The target is a DUF4440 domain-containing protein from Aquabacterium.

Target sequence: MHLSPMDDLLKTLSALELALHHPGSTLTFREFDALLHPDFHEVGKSGQAYSRAEVLNFLSLHPGPMPTAAHDLQVSLLTPGCALLTYRSVHLDTPEPLHVLRSSVWQMHEGHWRLRYHQGTVAFC

Starting binder: SREEARERLVRQFEEFLRRRQERGEISPEEAAALLERFARFLSRNPRALEQLARSAGDDAEFARVFYQLDTQ

Computed backbone of the complex, before any changes:
Amino acid sequence: MHLSPMDDLLKTLSALELALHHPGSTLTFREFDALLHPDFHEVGKSGQAYSRAEVLNFLSLHPGPMPTAAHDLQVSLLTPGCALLTYRSVHLDTPEPLHVLRSSVWQMHEGHWRLRYHQGTVAFC
Amino acid sequence: SREEARERLVRQFEEFLRRRQERGEISPEEAAALLERFARFLSRNPRALEQLARSAGDDAEFARVFYQLDTQ
Repeated sequence: MHLSPMDDLLKTLSALELALHHPGSTLTFREFDALLHPDFHEVGKSGQAYSRAEVLNFLSLHPGPMPTAAHDLQVSLLTPGCALLTYRSVHLDTPEPLHVLRSSVWQMHEGHWRLRYHQGTVAFC
Repeated sequence: SREEARERLVRQFEEFLRRRQERGEISPEEAAALLERFARFLSRNPRALEQLARSAGDDAEFARVFYQLDTQ
């Protein structure tokens, strides 16, 4: 089956997004470093901001497994080389599933898609 | 016991969260929610519980767990 350019982009960015947020990832420090844009930061559900250096450090320590699933992934190309990825994650380790609405901005930088910004907001759905 | 270790870690994480709250980094509501998630995380992840118990509640390990709960 031949995928459209937007279907290819969605598949590519979804795979990169999940590699960053998949518990038990085997990515190395260098591989995580390559996925983060130089000006990257993210904001957690608490409202706390995390710098690129902090995120790289925490991801490289290989956090333990946290089962999550991603649903309703959609990509929008905002300009050439800049994409918005939105989705809903579901945390499976609670009696009531925790749903988080997420947005990520991916930006082409030096020939590679790199994460520019990520934020999640708790939802009741 | 495992239950004693879990209760100790939860109290330690609560103190860690309280310090962040005092610095204005999180709200009381967010701290309460994160503490509840931490307690459930420990109950569902015995290996993580054992690893955190061995580290004696190091602030760096709590910061990493906080990051994971807050962003993942």

All structures and binding changes here are computed predictions, not lab measurements.

## Trial 1: Q68F

The binder's Gln68, in helix 4, lies against the target's Pro63 and Met66 and hydrogen-bonds to its Gly64 backbone. The Q68F variant's predicted affinity stays level with the working design, for now the starting binder, so Gln68 stays. The ring reaches the target's Pro23, Phe58, Leu59 and Pro63, but the lost hydrogen bond may cancel that nonpolar gain.

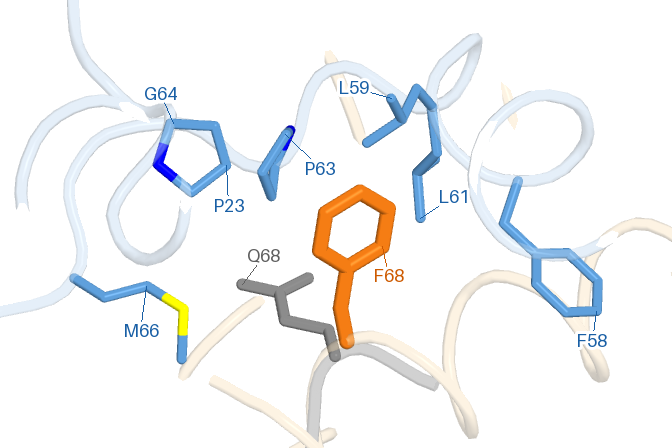
Q68F near the target's Pro23, Phe58 and Pro63, with the old side chain gray, the new one orange and target residues blue. These views use one predicted model apiece and draw its polar contacts as dashes; some don't hold up in repeat predictions, and the text doesn't count them.

## Trial 2: I26L, E30A, Y67R

The binder's loop residue Ile26 grazes the target's Ser46, and Glu30 in helix 2 rests on it. Tyr67 in helix 4 hydrogen-bonds to the target's Glu42 and sits against Tyr50, Val55 and Phe58. In simulations, the variant is predicted to bind less favorably than the working design. Leu26 changes little, Ala30 loses contact and Arg67 keeps only Tyr50. Arginine probably suits this largely aromatic patch poorly, though the edits aren't separated.

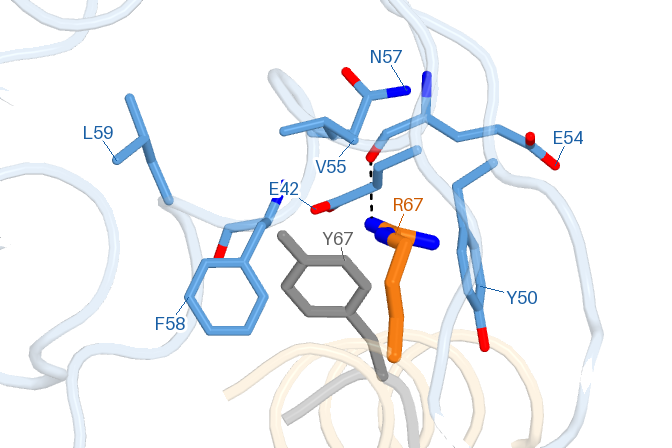
Y67R near the target's Glu42, Tyr50 and Phe58.

## Trial 3: R44M, F66W, T71Y

Arg44 in the binder's helix 2 hydrogen-bonds to the target's Asp93 backbone. In helix 4, Phe66 brushes the target's Ser46, Gln48 and Tyr50, while Thr71 touches Glu42 and Tyr50. With these edits, the binder is predicted to bind worse. Met44 moves to the target's Phe124, Trp66 bonds to Gln48 and Tyr71 to His21. The pose shifts, perhaps to fit the larger rings, and the binder's Arg20 loses its bond to the target's Gln48.

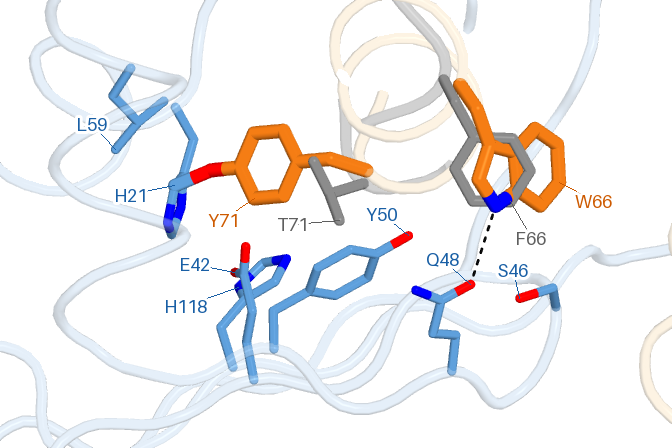
T71Y and F66W near the target's His21, Glu42 and Gln48.

## Trial 4: R20A, R37N, A63V

The binder's Arg20 (helix 1) bonds to the target's Gln48, Arg37 (helix 2) touches Leu98 near the like-charged Lys45, and Ala63 (helix 4) meets Phe58. Predicted affinity sinks below the working design. Val63 keeps its partner, but Ala20 and Asn37 contribute little and the binder shifts. Losing the arginines' reach may outweigh any relief from charge repulsion.

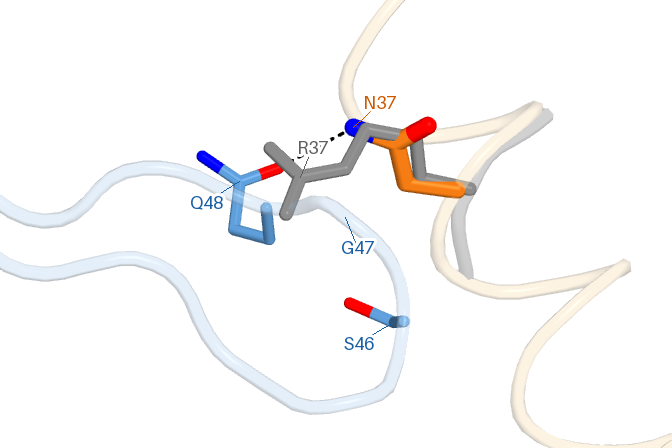
R37N near the target's Ser46, Gly47 and Gln48, with the old binder overlaid on the new pose.

## Trial 5: E30M

The binder's Glu30 rests on the target's Ser46. The E30M variant is predicted to bind more favorably and becomes the working design. Met30 covers the target's Lys45 as well as Ser46. A flexible nonpolar chain can lie along a lysine's hydrocarbon stem without the cost of stripping water from a carboxylate, which may explain the gain.

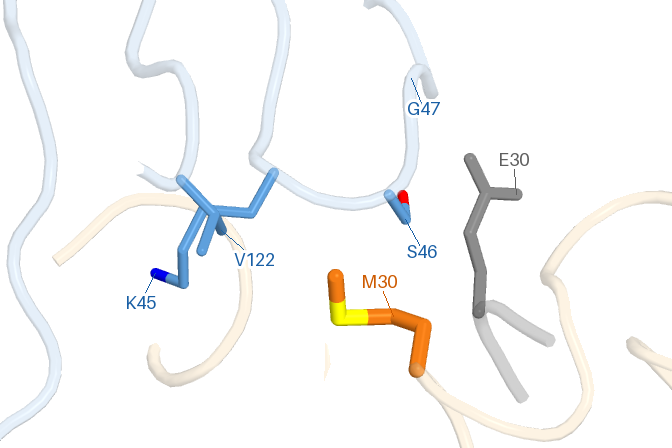
E30M beside the target's Lys45 and Ser46.

## Trial 6: E61D, Y67R, Q68Y

In the binder's helix 4, Glu61 has no stable partner, Tyr67 occupies the target's Glu42/Tyr50/Phe58 patch, and Gln68 now just skims Pro63 and Gly64. These edits are expected to weaken binding. Asp61 grazes the target's Leu61, and Tyr68 gains Phe58, Pro63 and Met66. Arg67 bonds to the target's Glu54 backbone but gives up Glu42, Val55 and Phe58, making it the likeliest cause.

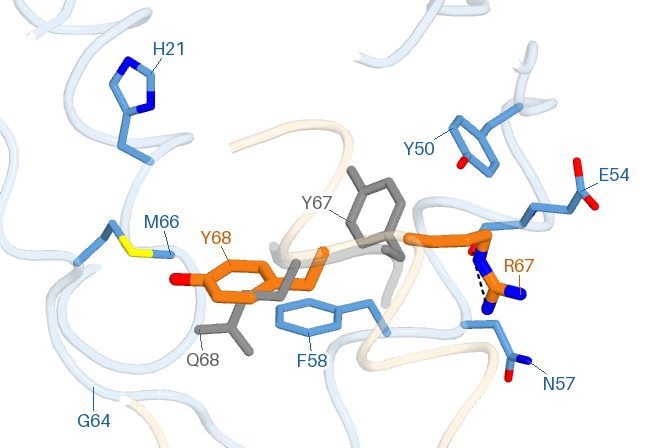
Y67R and Q68Y near the target's Tyr50, Glu54, Phe58 and Met66.

## Trial 7: I26D, R64M, F66I

The binder's Ile26 and Phe66 both lightly touch the target's Ser46 region, and Arg64 in helix 4 leans on Phe58. The variant's computed affinity falls below the working design. Met64 adds the target's Leu61 and Pro63, but Asp26 and Ile66 hold no contact, and the binder's Met30 leaves the target's Lys45. Those lightly touching residues may help position their neighbors.

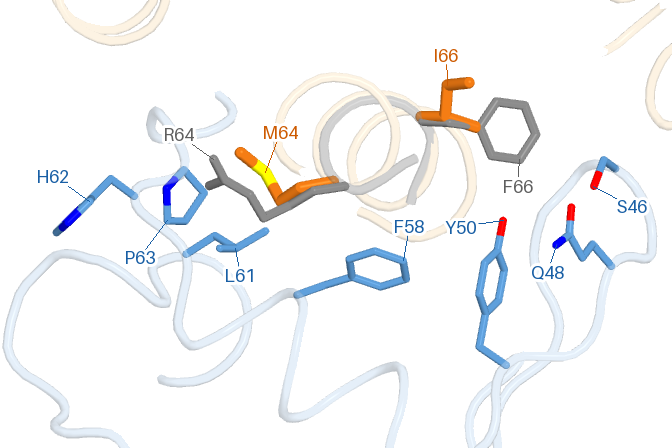
R64M and F66I near the target's Gln48, Tyr50, Phe58 and Leu61.

## Trial 8: N45V, A63W, Q72V

The binder's loop residue Asn45 grazes the target's Pro65, Ala63 meets Phe58, and the terminal Gln72 bonds through its backbone to Lys45, His91 and Arg102. In simulations, the variant is predicted to bind far less favorably. No reliable pose emerges, so contacts cannot explain the result. Crowding from tryptophan in an alanine's space is one guess.

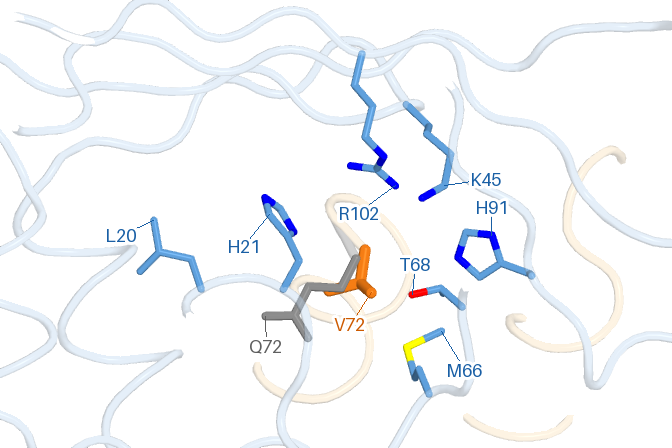
Q72V near the target's Lys45, His91 and Arg102.

## Trial 9: N45Q, Y67R, Q72D

The binder's Asn45 is still near the target's Pro65, Tyr67 bonds to Glu42, and Gln72 to Lys45, His91 and Arg102. With these edits, predicted binding is worse. Gln45 makes only glancing contact, while Asp72 forms a salt bridge with the target's Lys45 and drops His91. Arg67 again misses the target's Glu42 and Val55, a loss the salt bridge may not repay.

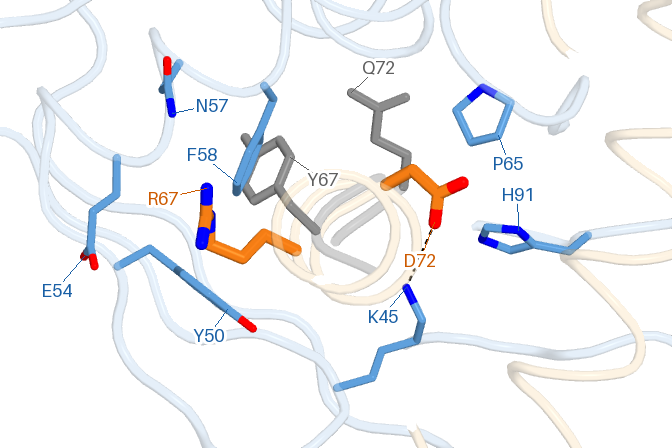
Q72D and Y67R near the target's Lys45, Tyr50 and Phe58.

## Trial 10: Y67F, T71L, Q72Y

The binder's Tyr67 and Thr71 both touch the target's Glu42 and Tyr50, and Gln72's backbone holds Lys45, His91 and Arg102. Predicted affinity sinks far below the working design. Leu71 keeps threonine's contacts, but Phe67 has no hydroxyl for the target's Glu42. Tyr72 lies on the target's His21 and Pro23 and releases Lys45 and Arg102. The lost hydrogen bonds plausibly contribute.

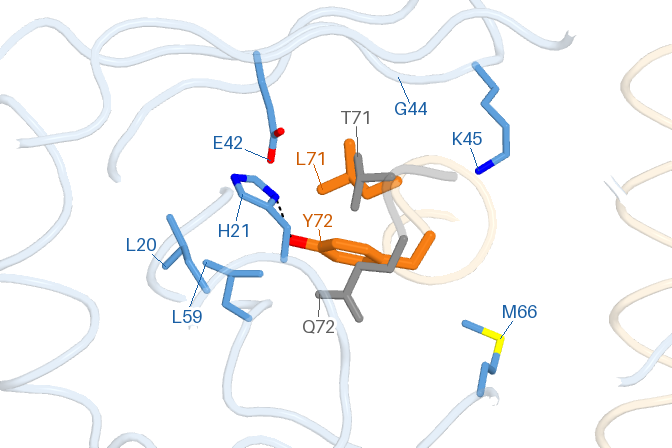
Q72Y and T71L near the target's His21, Glu42 and Lys45.

## Trial 11: E36Q, Y67H, Q68F

The binder's Glu36, in helix 2, touches the target's Pro95, Tyr67 bonds to Glu42, and Gln68 skims Pro63 and Gly64. The variant is predicted to bind more favorably, and all three edits enter the working design. Gln36 eases away from the target's Pro95. His67 keeps both a ring against the target's Tyr50, Val55 and Phe58 and the Glu42 bond, while Phe68 nestles among Pro23, Phe58, Pro63 and Met66. Q68F alone made no clear difference earlier, so its benefit, if any, may depend on the other changes.

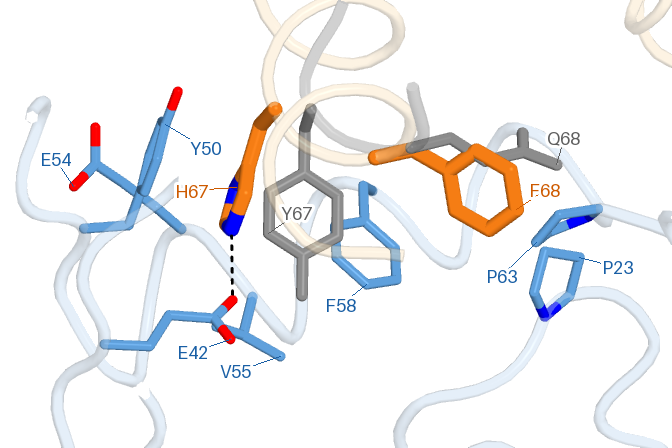
Y67H and Q68F near the target's Glu42, Tyr50, Phe58 and Pro63.

## Trial 12: R40S, H67N, L69H

The binder's Arg40 (helix 2) rests on the target's Asp93, His67 bonds to Glu42, and Leu69 (helix 4) bonds through its backbone to Lys45. These edits are expected to make binding much worse. Ser40 bonds to the target's Asp93 backbone and His69 keeps Lys45. Asn67, smaller and ringless, loses the target's Glu42, Glu54 and Val55, so it is the main suspect.

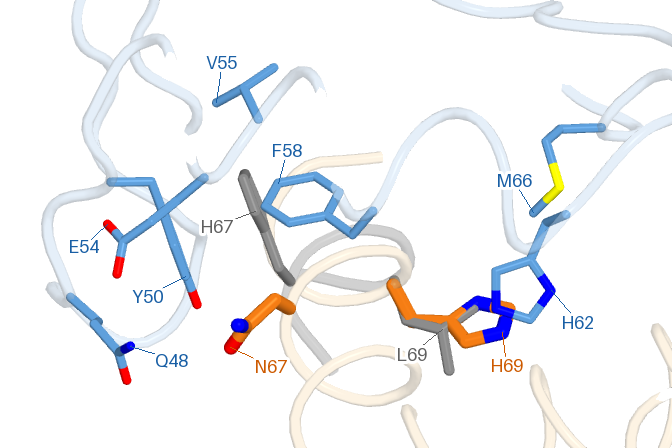
H67N and L69H near the target's Tyr50, Val55 and Phe58.

## Trial 13: A33I, R44L, Q72S

In the binder's helix 2, Ala33 has no lasting contact and Arg44 now lies along the target's Pro65, Met66 and Pro67. Gln72 touches the target's His21, Pro23 and Phe58 and bonds to His22, His91 and Arg102. Computed affinity rises, and this variant becomes the working design. Ile33 reaches the target's Leu98, Leu44 keeps Pro67, and Ser72's backbone bonds to Lys45 and Arg102. New nonpolar contact and a compact terminus could each help.

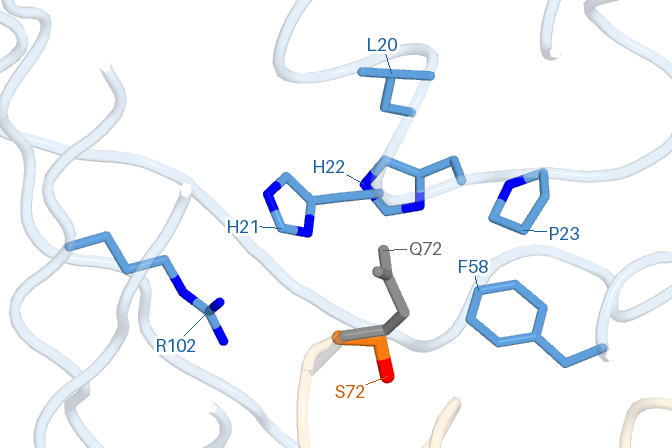
Q72S near the target's His21, Pro23 and Arg102.

## Trial 14: N45Q

The binder's Asn45 now hydrogen-bonds to the target's Gly64 backbone. In simulations, N45Q is predicted to bind about as favorably as the working design, so Asn45 stays. Gln45 keeps the bond and adds contact with the target's Pro63, suggesting that either amide serves here.

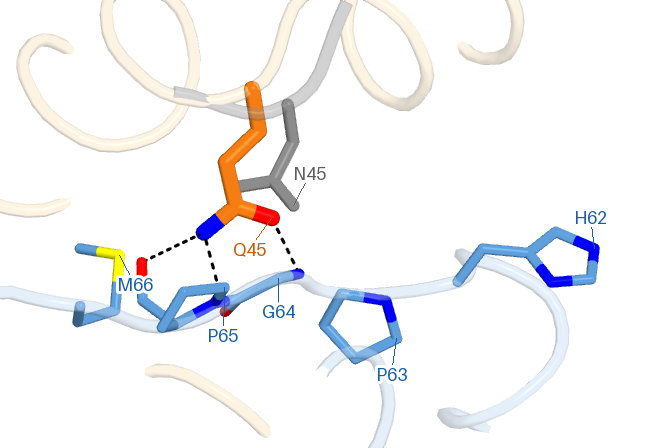
N45Q beside the target's Pro63 and Gly64.

## Trial 15: F66Y

The binder's Phe66 now sits against the target's Gln48 and Tyr50. With F66Y, the binder is predicted to bind equally well, and the edit is not kept. Tyr66 only brushes the target's Ser46, Gln48 and Tyr50, and its hydroxyl apparently finds no partner.

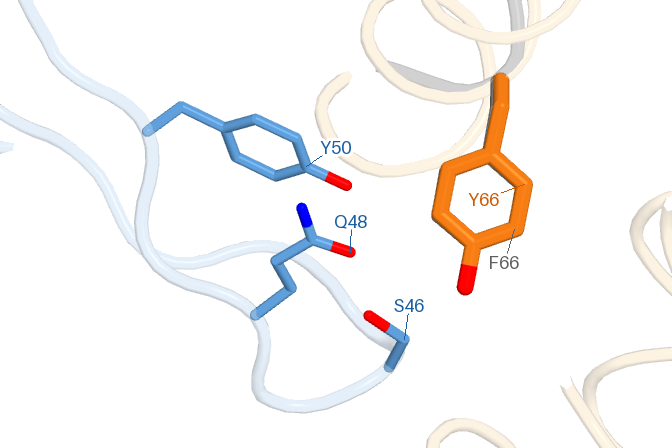
F66Y near the target's Ser46, Gln48 and Tyr50.

## Trial 16: N45K, H67N, D70V

The binder's Asn45 bonds to the target's Gly64 and His67 to Glu42. Asp70, in helix 4, hydrogen-bonds to the target's Lys45 and Ser46 backbones and the Ser46 and Tyr50 side chains. Predicted affinity drops far below the working design. The binder docks differently, with Val70 on the target's Met66, while the binder's Lys45 and Asn67 make only faint contact. Removing several polar anchors together likely unseats it.

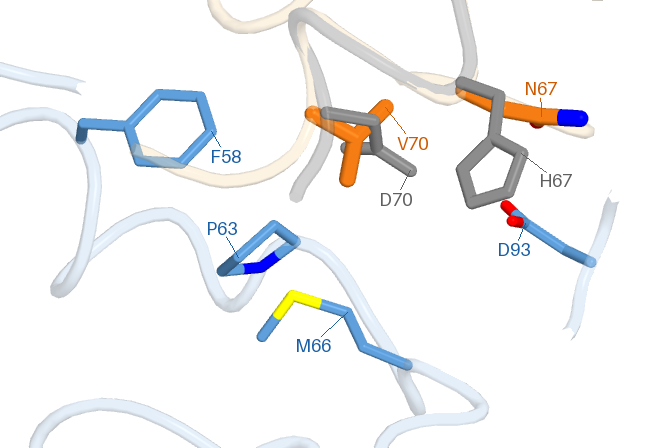
D70V and H67N near the target's Met66 and Asp93, with the old binder overlaid on the new pose.

## Trial 17: D70F

The binder's Asp70 ties together the target's Lys45, Ser46 and Tyr50. The D70F variant is predicted to bind less favorably than the working design. The pose changes again, leaving Phe70 on the target's Pro63 and Met66. This single edit suggests that the carboxylate sets the orientation, since a phenyl ring cannot replace it as an acceptor for backbone NH groups and hydroxyls.

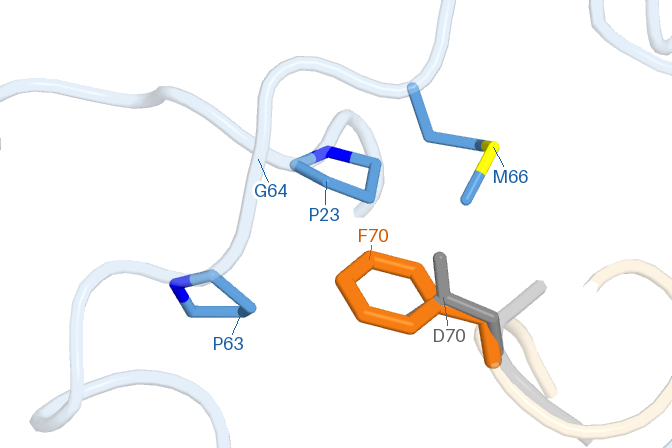
D70F near the target's Pro63 and Met66, with the old binder overlaid on the new pose.

## Trial 18: Q36M

The binder's Gln36 now rests on the target's Pro95. With Q36M, predicted binding is about the same, so Gln36 stays. Met36 makes the same contact, which seems indifferent to polarity.

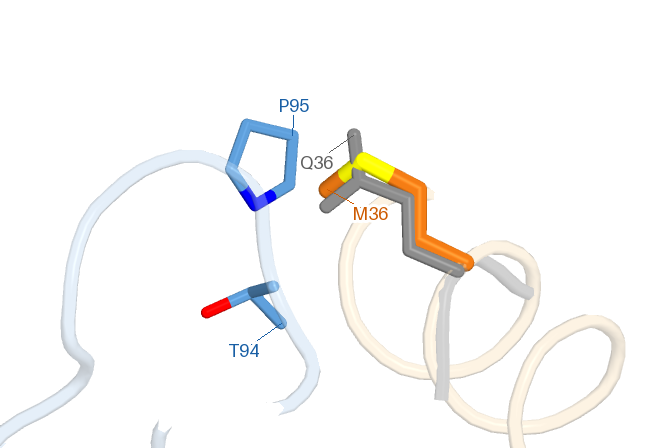
Q36M beside the target's Thr94 and Pro95.

## The final design

The best design comes from trial 13 and carries E30M, A33I, E36Q, R44L, Y67H, Q68F and Q72S. It is predicted to bind far better than the starting binder, with a confidently modelled interface.

Final sequence: SREEARERLVRQFEEFLRRRQERGEISPEMAAILLQRFARFLSLNPRALEQLARSAGDDAEFARVFHFLDTS

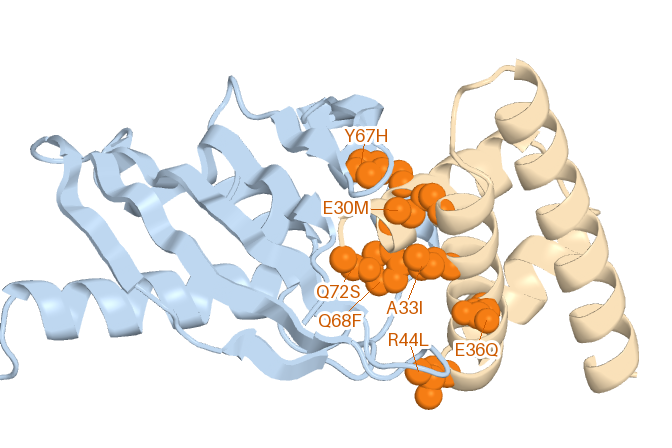
The final complex, with the target pale blue, the binder pale orange and side chains that differ from the start as orange spheres.

## What the target wants

The predictions favor an interface centered on the binder's last helix and terminus. Keep Asp70 for the target's Lys45/Ser46 loop and Tyr50. At binder position 67, they favor a ring that also hydrogen-bonds to the target's Glu42, meaning histidine or tyrosine. Phe68 suits the nonpolar patch around the target's Pro23, Phe58, Pro63 and Met66, and Thr71 and Ser72 hold its Arg102 through their backbones.

On the binder's helix 2, the clearest gain is methionine at 30, against the target's Lys45 and Ser46. Ile33 and Leu44 add nonpolar contact with the target's Leu98 and Pro67, though neither is tested alone. Binder positions 36, 45 and 66 tolerate similar-sized replacements.

Avoid nonpolar residues at binder position 70. Be wary, too, of arginine, asparagine or phenylalanine at 67 and of bulky rings at 63, 71 or 72, although the evidence against these comes only from combined edits.